A nanobody against a SiaC family protein

The target was a SiaC family regulatory phosphoprotein domain-containing protein from Bacteroidota.

Target sequence: MSKFLLLESKNSPRICFDPNNNDFEISGRSFPENAERFYEGALDWINNYTAESDSKIEVNFMLQYVSSSSVICVLQILKAFEDLKGRGGDVSIHWKHQSDDEDILATGEDLASLTNLDFEYSTF

Starting nanobody: QVQLVESGGGLVQPGGSLRLSCAASGFILSKYATSWVRQAPGEGFEWVSSILSLGDKVDGDSAKGRFTTSRDDAKNTLYLQMSNLQPEDTGVYYCATKRRDRGRRVGKSWGQGTQVTVSS

Predicted structure:
């Protein structure tokens, strides 16, 4: 399956889902005018992706800002990866936050509590 | 002693309204995401809505436009205001939390549930 790539903009994060290089990342600032429309392609990609047997996927979130409407979409992204895990992938989340950003950390903890995915946390 | 206690359920006619409460004790509700979950007779659990620690609200498809989740931090209580109820909304409603502290799971809590029955 081809990789999914959106380049970062002023109000939208970079999204890369590249199974051939095991590179799964969402990074930057997320406050797009229409979050549902922005994340639609990423969600469609995950929902159509078939993981290979014994694949191990670590999805890296490195967000500097996330609007309330984006939080809803990020939860949908996480639930899509949870469904992928149920289809046979080994999927985990690496939630990164700036060291002084307690709100992004709290958001990561909240989102983790709404899924069955394993989260690891670090700073950047 | 962590405890969640749901209340406010009952029998209501189609189109009616109910307000559910979930009183929390033994932990600070606003430190964690808390969810409303329901189970219809003979069905699995369905996520209804959540409120995150910072106040962001996330609704499931069944809740959109009809149900409003809120939290009263002073009373340590979660609410679900339900309107335009239909027979398909019949079930037991639970509040639930999976609490984490510094990345570690520290507990899971569910209340005993409160019955909502929508019938003419």
């Amino acid at each position: 399956m081809s990789k999914f790539l959106l380049l970062e903009s002023k109000n939208s994060p970079r999204i890369c889902f590249d199974p051939n290089n095991n590179d799964f990342e969402i990074s930057g600032r997320s406050f797009p005018e229409n979050a549902e429309r922005f994340y639609e392609g990423a969600l469609d990609w995950i929902n159509n992706y078939t993981a290979e047997s014994d694949s191990k996927i670590e999805v890296n979130f490195m967000l500097q800002y996330v609007s309330s409407s984006s939080v809803i979409c990020v939860l949908q992204i996480l639930k899509a990866f949870e469904d992928l895990k149920g289809r046979g992938g080994d999927v985990s989340i690496h939630w990164k936050h700036q060291s002084d950003d307690e709100d992004i950390l709290a958001t990561g903890e909240d989102l983790a509590s709404l899924t069955n995915l394993d989260f690891e946390y670090s700073t950047f | 002693q962590v405890q969640l206690v749901e209340s406010g359920g009952g029998l209501v006619q189609p189109g009616g309204s109910l307000r559910l409460s979930c009183a929390a004790s033994g932990f600070i509700l606003s430190k964690y995401a808390t969810s409303w979950v329901r189970q219809a007779p003979g069905e699995g659990f369905e996520w209804v809505s959540s409120i995150l620690s910072l106040g962001d609200k996330v609704d499931g498809d069944s809740a959109k436009g009809r149900f409003t989740t809120s939290r009263d931090d002073a009373k340590n209580t979660l609410y679900l205001q339900m309107s335009n109820l239909q027979p398909e909304d019949t079930g037991v409603y639970y509040c639930a939390t999976k609490r984490r502290d510094r990345g570690r799971r520290v507990g899971k809590s569910w209340g005993q549930g409160t019955q909502v029955t929508v019938s003419s």

The site spanned two helical stretches of the target, around Ser68 to Leu75 and Asp103 to Leu114, and the adjoining loop. Numbering runs sequentially along each chain, not by an antibody scheme. All structures and outcomes were computed, and none was confirmed by experiment. Each mutant was built on and compared with the reference, the best design up to that point.

1. For alanine 33 to arginine (CDR1) with arginine 100 to tyrosine (CDR3), predicted binding was far lower. Ala33 had hydrogen-bonded through its backbone to target Asp110 and nestled against Leu114, while Arg100 lay against Ala112 and Ser113. The mutant could not be placed reliably. Arginine may have crowded position 33, but either substitution could have been responsible.

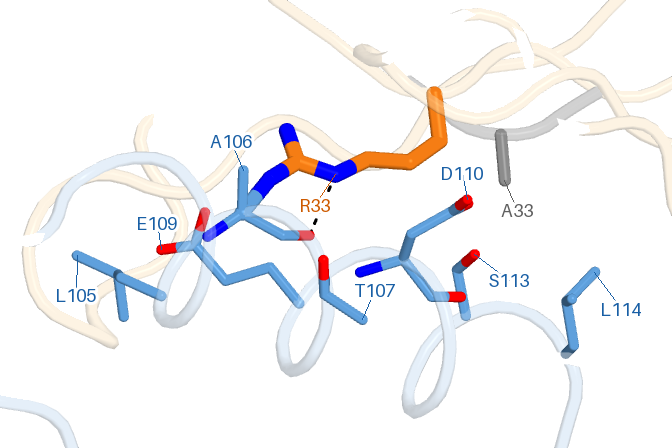
Alanine 33 to arginine near target Asp110 and Leu114, with the old side chain gray, the new one orange and target residues blue. Each close-up shows one of several predicted models, with close polar atoms joined by dashes; the text goes by what most predictions agree on, which may be fewer bonds.

2. With valine 58 to alanine (CDR2) and lysine 98 to arginine (CDR3), modelled binding was on par with the reference. Ala58 only grazed target Ile72 and Leu75, which valine had rested against. Arg98 kept lysine's hydrogen bonds to Asn116 and the backbone of Ser113 and Thr115. Neither substitution was kept.

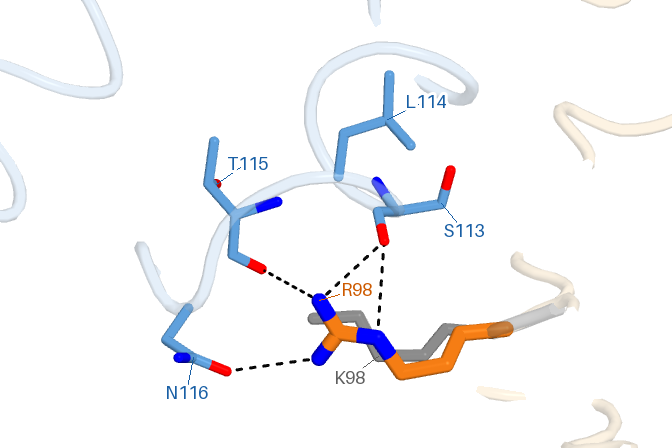
Lysine 98 to arginine beside target Ser113, Thr115 and Asn116.

3. For leucine 52 to phenylalanine (CDR2) with valine 106 to leucine (CDR3), predicted affinity rose. Leu52 had leaned only on target Asp110, whereas the ring also reached Val71, Leu111 and Leu114. Residue 106 made no lasting contact in either form, so burial of this hydrophobic patch was the likelier cause, though the pair was not separated here. Both substitutions entered the reference.

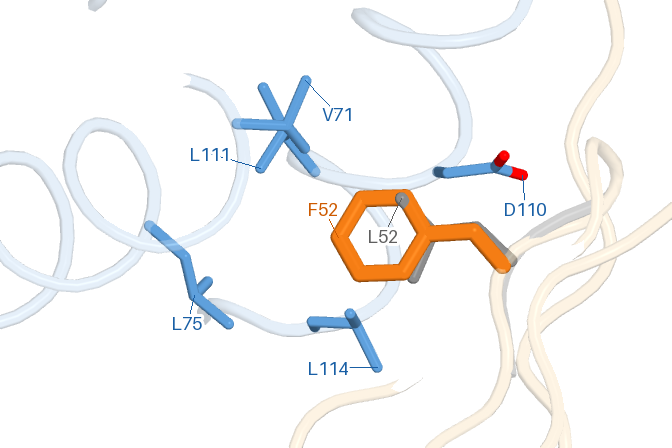
Leucine 52 to phenylalanine among target Val71, Asp110, Leu111 and Leu114.

4. By the model's reckoning, aspartate 56 to isoleucine (CDR2) made a stronger binder. Aspartate had hydrogen-bonded to target Ser68. Isoleucine gave up that bond but lay against Ser68, Val71 and Ile72, a largely nonpolar surface that probably suited a hydrocarbon better than a charge. This mutant became the reference.

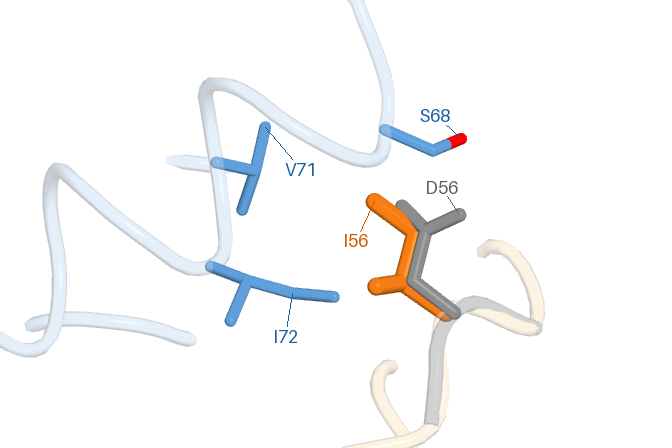
Aspartate 56 to isoleucine beside target Ser68, Val71 and Ile72.

5. Lysine 98 to arginine, on its own, matched the reference in predicted binding. Both long, positive side chains donated hydrogen bonds to the backbone of target Ser113 and Thr115. Arginine also reached Asn116, which lysine no longer did in this reference, but to no evident benefit. Lysine stayed.

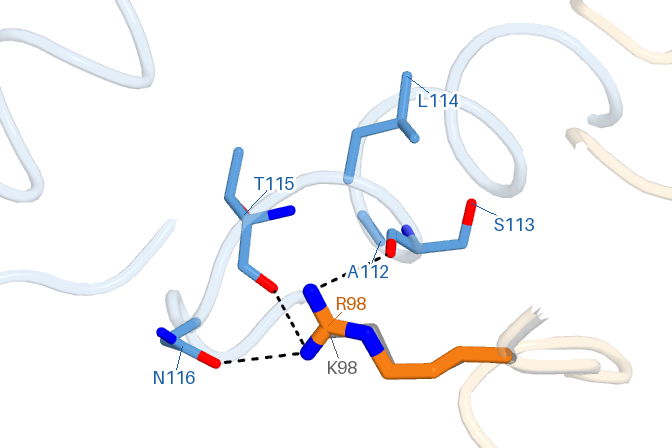
Lysine 98 to arginine near target Ser113, Thr115 and Asn116.

6. Tyrosine 32 to asparagine (CDR1) was a predicted step back. Both residues merely brushed target Asp110, so direct contact did not explain the result. Elsewhere, Ile56 lost its contact with target Ile72 and Lys98 its bond to Ser113, suggesting that tyrosine helped position the binding loops.

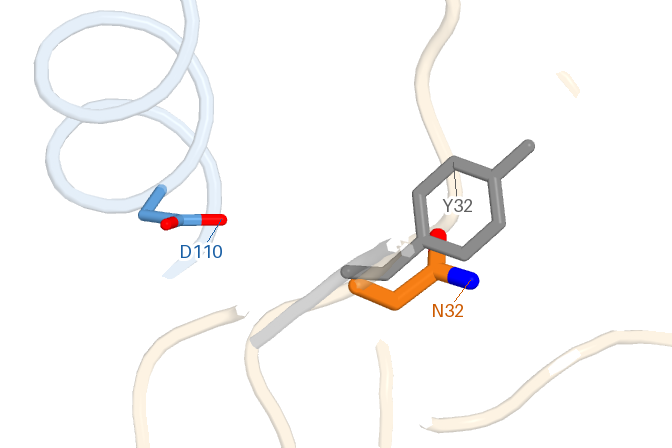
Tyrosine 32 to asparagine near target Asp110.

7. For serine 53 to glutamate with isoleucine 56 to threonine, both in CDR2, computed binding was lower. Glu53 kept the backbone bond to target Asp110 but replaced serine's side-chain bond with a nearby like charge. Thr56 held Val71 and let go of Ser68 and Ile72. Binder Ala33 and Gly103 also lost contacts. Charge repulsion and reduced packing could each have contributed.

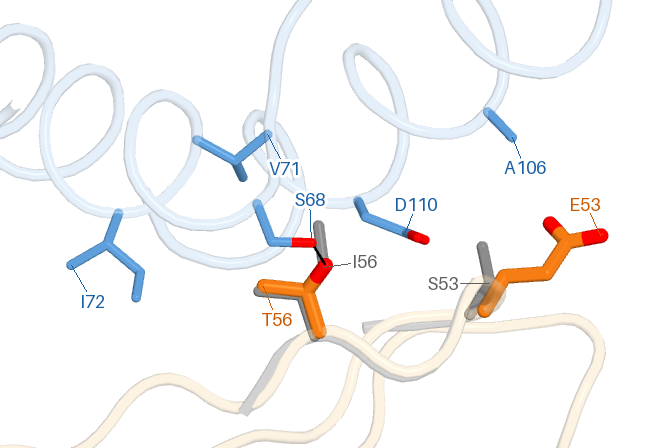
Serine 53 to glutamate and isoleucine 56 to threonine with target Ser68, Val71, Ile72 and Asp110.

8. With isoleucine 56 to valine and arginine 100 to glutamine, expected binding was level with the reference. The shorter, still nonpolar Val56 covered target Ser68 and Ile72 but not Val71. Gln100 traded packing on Ala112 and Ser113 for a hydrogen bond to the Glu109 backbone, while binder Gly103 lost its own bond to Glu109. Gains and losses may have cancelled, and the reference stood.

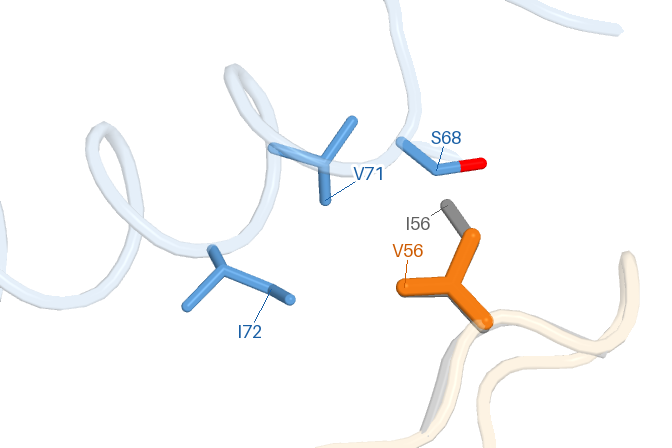
Isoleucine 56 to valine beside target Ser68, Val71 and Ile72.

9. For leucine 54 to valine (CDR2), predicted affinity fell. Leucine had rested on target Asp103, whereas valine only skimmed Asp103, Ala106, Thr107 and Asp110. Being nonpolar was apparently not enough without leucine's reach.

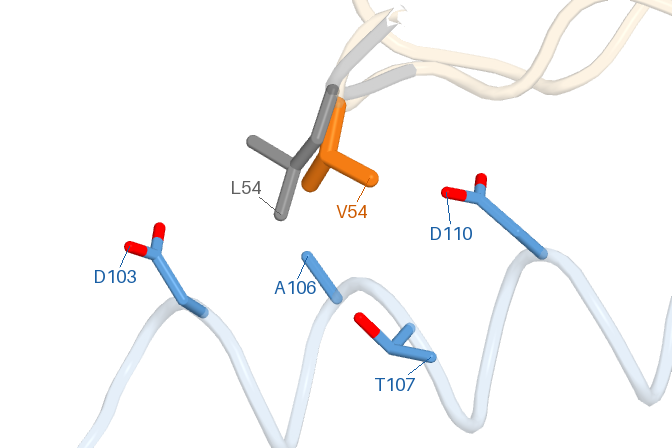
Leucine 54 to valine near target Asp103, Ala106, Thr107 and Asp110.

10. In the model, phenylalanine 52 to histidine made a far weaker binder. No dependable arrangement of the complex emerged, so new contacts could not be read. A smaller, polar ring was plausibly a poor match for target Val71, Leu111 and Leu114, which phenylalanine had covered.

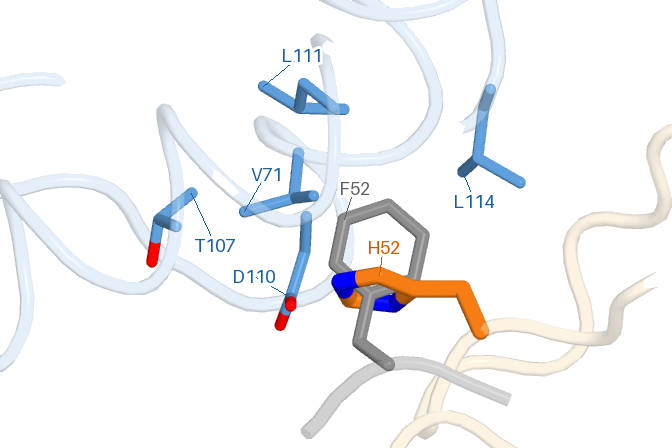
Phenylalanine 52 to histidine with target Val71, Asp110, Leu111 and Leu114.

11. Serine 35 to glutamine (CDR1) with serine 53 to arginine fell far short of the reference in predicted binding. Gln35, like serine, scarcely met target Leu114. Arg53 formed salt bridges with Glu109 and Asp110 and touched Ala106, but Ala33 lost its bond to Asp110 and its contact with Leu114, and Ile56 left Ile72. Added bulk at either position may have unseated the binder despite the complementary charges.

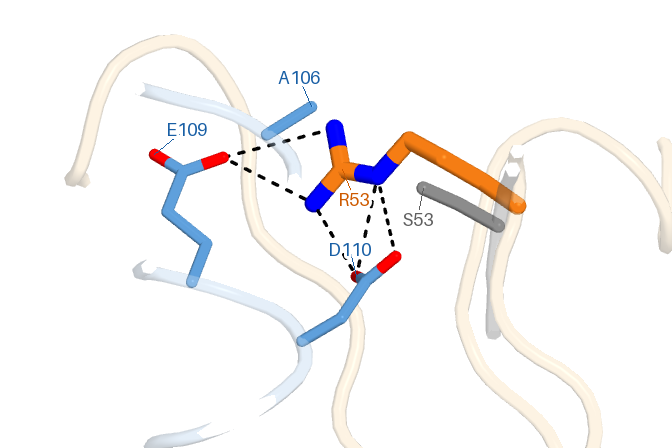
Serine 53 to arginine beside target Ala106, Glu109 and Asp110.

12. Serine 35 to phenylalanine with leucine 54 to threonine was a large predicted setback. Phe35 reached target Leu114, but Ala33 lost its contact there, and Thr54, like valine before it, only skimmed Asp103. Ile56 also left Ile72, and Lys98 lost its bond to Ser113. The new ring may have displaced more than it added, although its effect was not isolated.

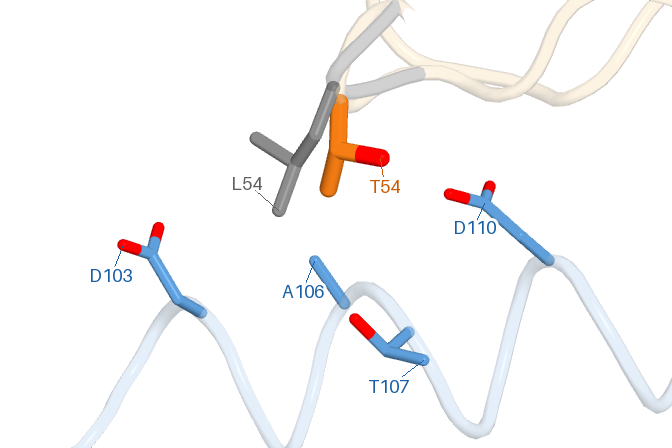
Leucine 54 to threonine near target Asp103, Ala106, Thr107 and Asp110.

13. For phenylalanine 52 to leucine with serine 53 to valine, modelled binding was much lower. Leu52 kept target Asp110 and Leu114 but missed Val71 and Leu111. Val53 retained the backbone bond to Asp110 yet had no hydroxyl to offer its carboxylate, and Ala33 slipped off Leu114. Lost packing and lost hydrogen bonding probably both mattered.

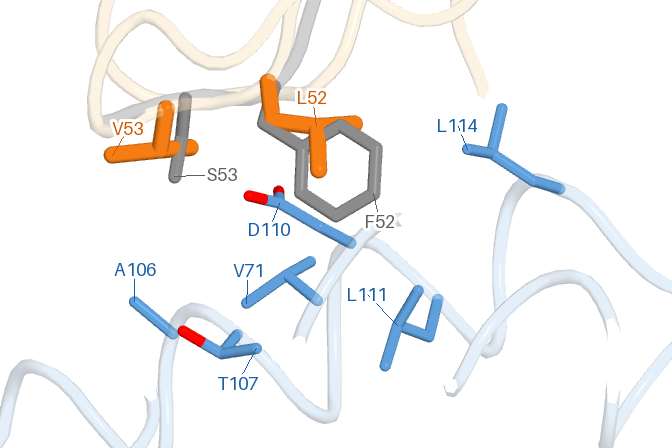
Phenylalanine 52 to leucine and serine 53 to valine with target Val71, Asp110, Leu111 and Leu114.

14. With phenylalanine 52 to valine, predicted binding was far weaker than the reference's. Valine touched only target Asp110, apparently too short for the hydrophobic patch. Ala33 lost its backbone bond to Asp110, and a new contact between framework Trp47 and target Lys79 did not compensate.

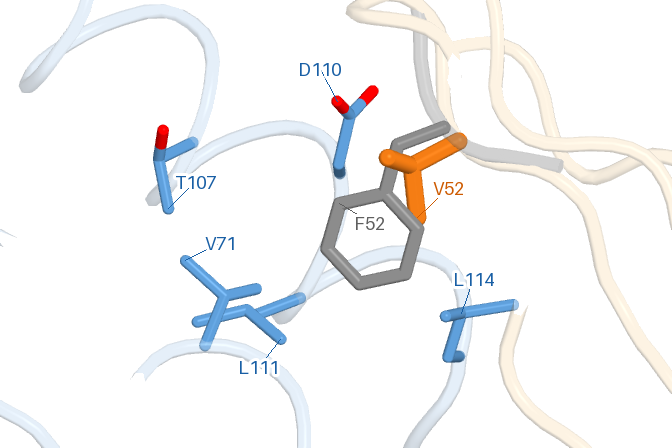
Phenylalanine 52 to valine with target Val71, Asp110, Leu111 and Leu114.

15. For glycine 103 to methionine (CDR3), computed affinity dropped. Glycine's backbone had hydrogen-bonded to target Glu109, while methionine made no persistent contact. Glycine's flexibility may have allowed the loop shape that this bond required.

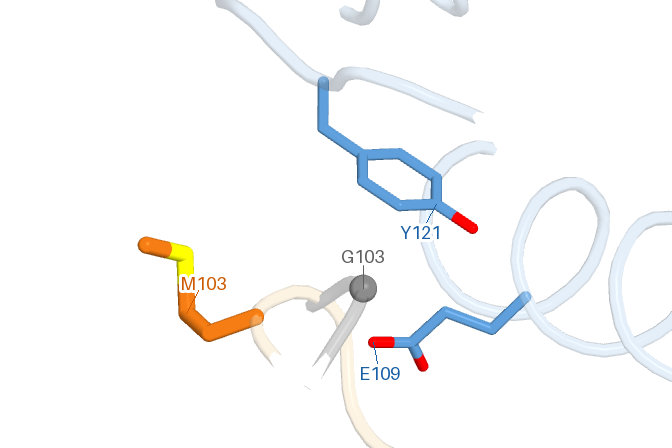
Glycine 103 to methionine near target Glu109 and Tyr121.

16. By the model's estimate, phenylalanine 52 to methionine bound as well as the reference. Methionine missed target Leu111 but kept Val71, Asp110 and Leu114. Unlike leucine and valine, it reached Val71, suggesting that nonpolar reach mattered more than aromaticity. Phenylalanine was retained.

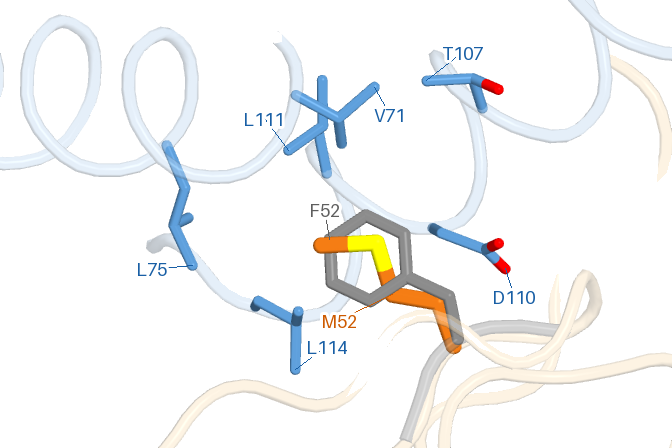
Phenylalanine 52 to methionine among target Val71, Asp110, Leu111 and Leu114.

The best design was mutant 4, carrying Phe52, Ile56 and Leu106. Its interface was modelled confidently, and its predicted binding was far better than the starting nanobody's.

Final sequence: QVQLVESGGGLVQPGGSLRLSCAASGFILSKYATSWVRQAPGEGFEWVSSIFSLGIKVDGDSAKGRFTTSRDDAKNTLYLQMSNLQPEDTGVYYCATKRRDRGRRLGKSWGQGTQVTVSS

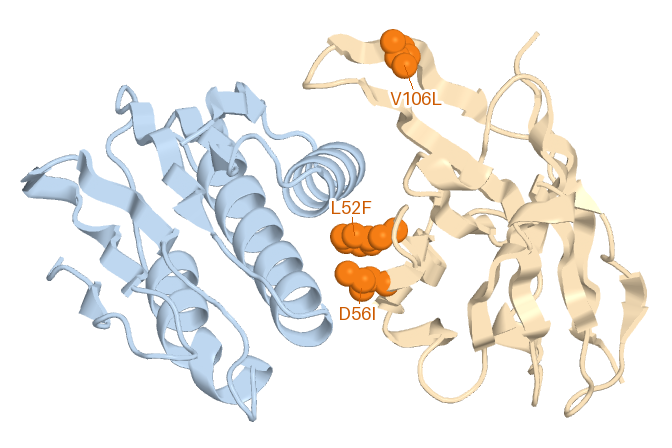
The final complex, with the target pale blue, the binder pale orange and side chains that differ from the start as orange spheres.

The predictions favored nonpolar CDR2 side chains over the target's hydrophobic surface: phenylalanine or methionine at 52, spanning Val71 and Leu114, and isoleucine or perhaps valine at 56, against Ile72. Leu54 supplied the reach to target Asp103. Around target Asp110, they favored keeping the small Ala33 and hydrogen-bonding Ser53, with Ser35 nearby, although these were only changed in paired substitutions. Lysine or arginine at 98 suited the backbone of target Ser113 and Thr115, Gly103 preserved a bond to Glu109, and Tyr32 seemed to help indirectly. The predictions disfavored short or polar residues at 52, shortening at 54 and aspartate at 56. Mutants with added bulk at 33, 35 or 53 also fared poorly, even when they gained salt bridges.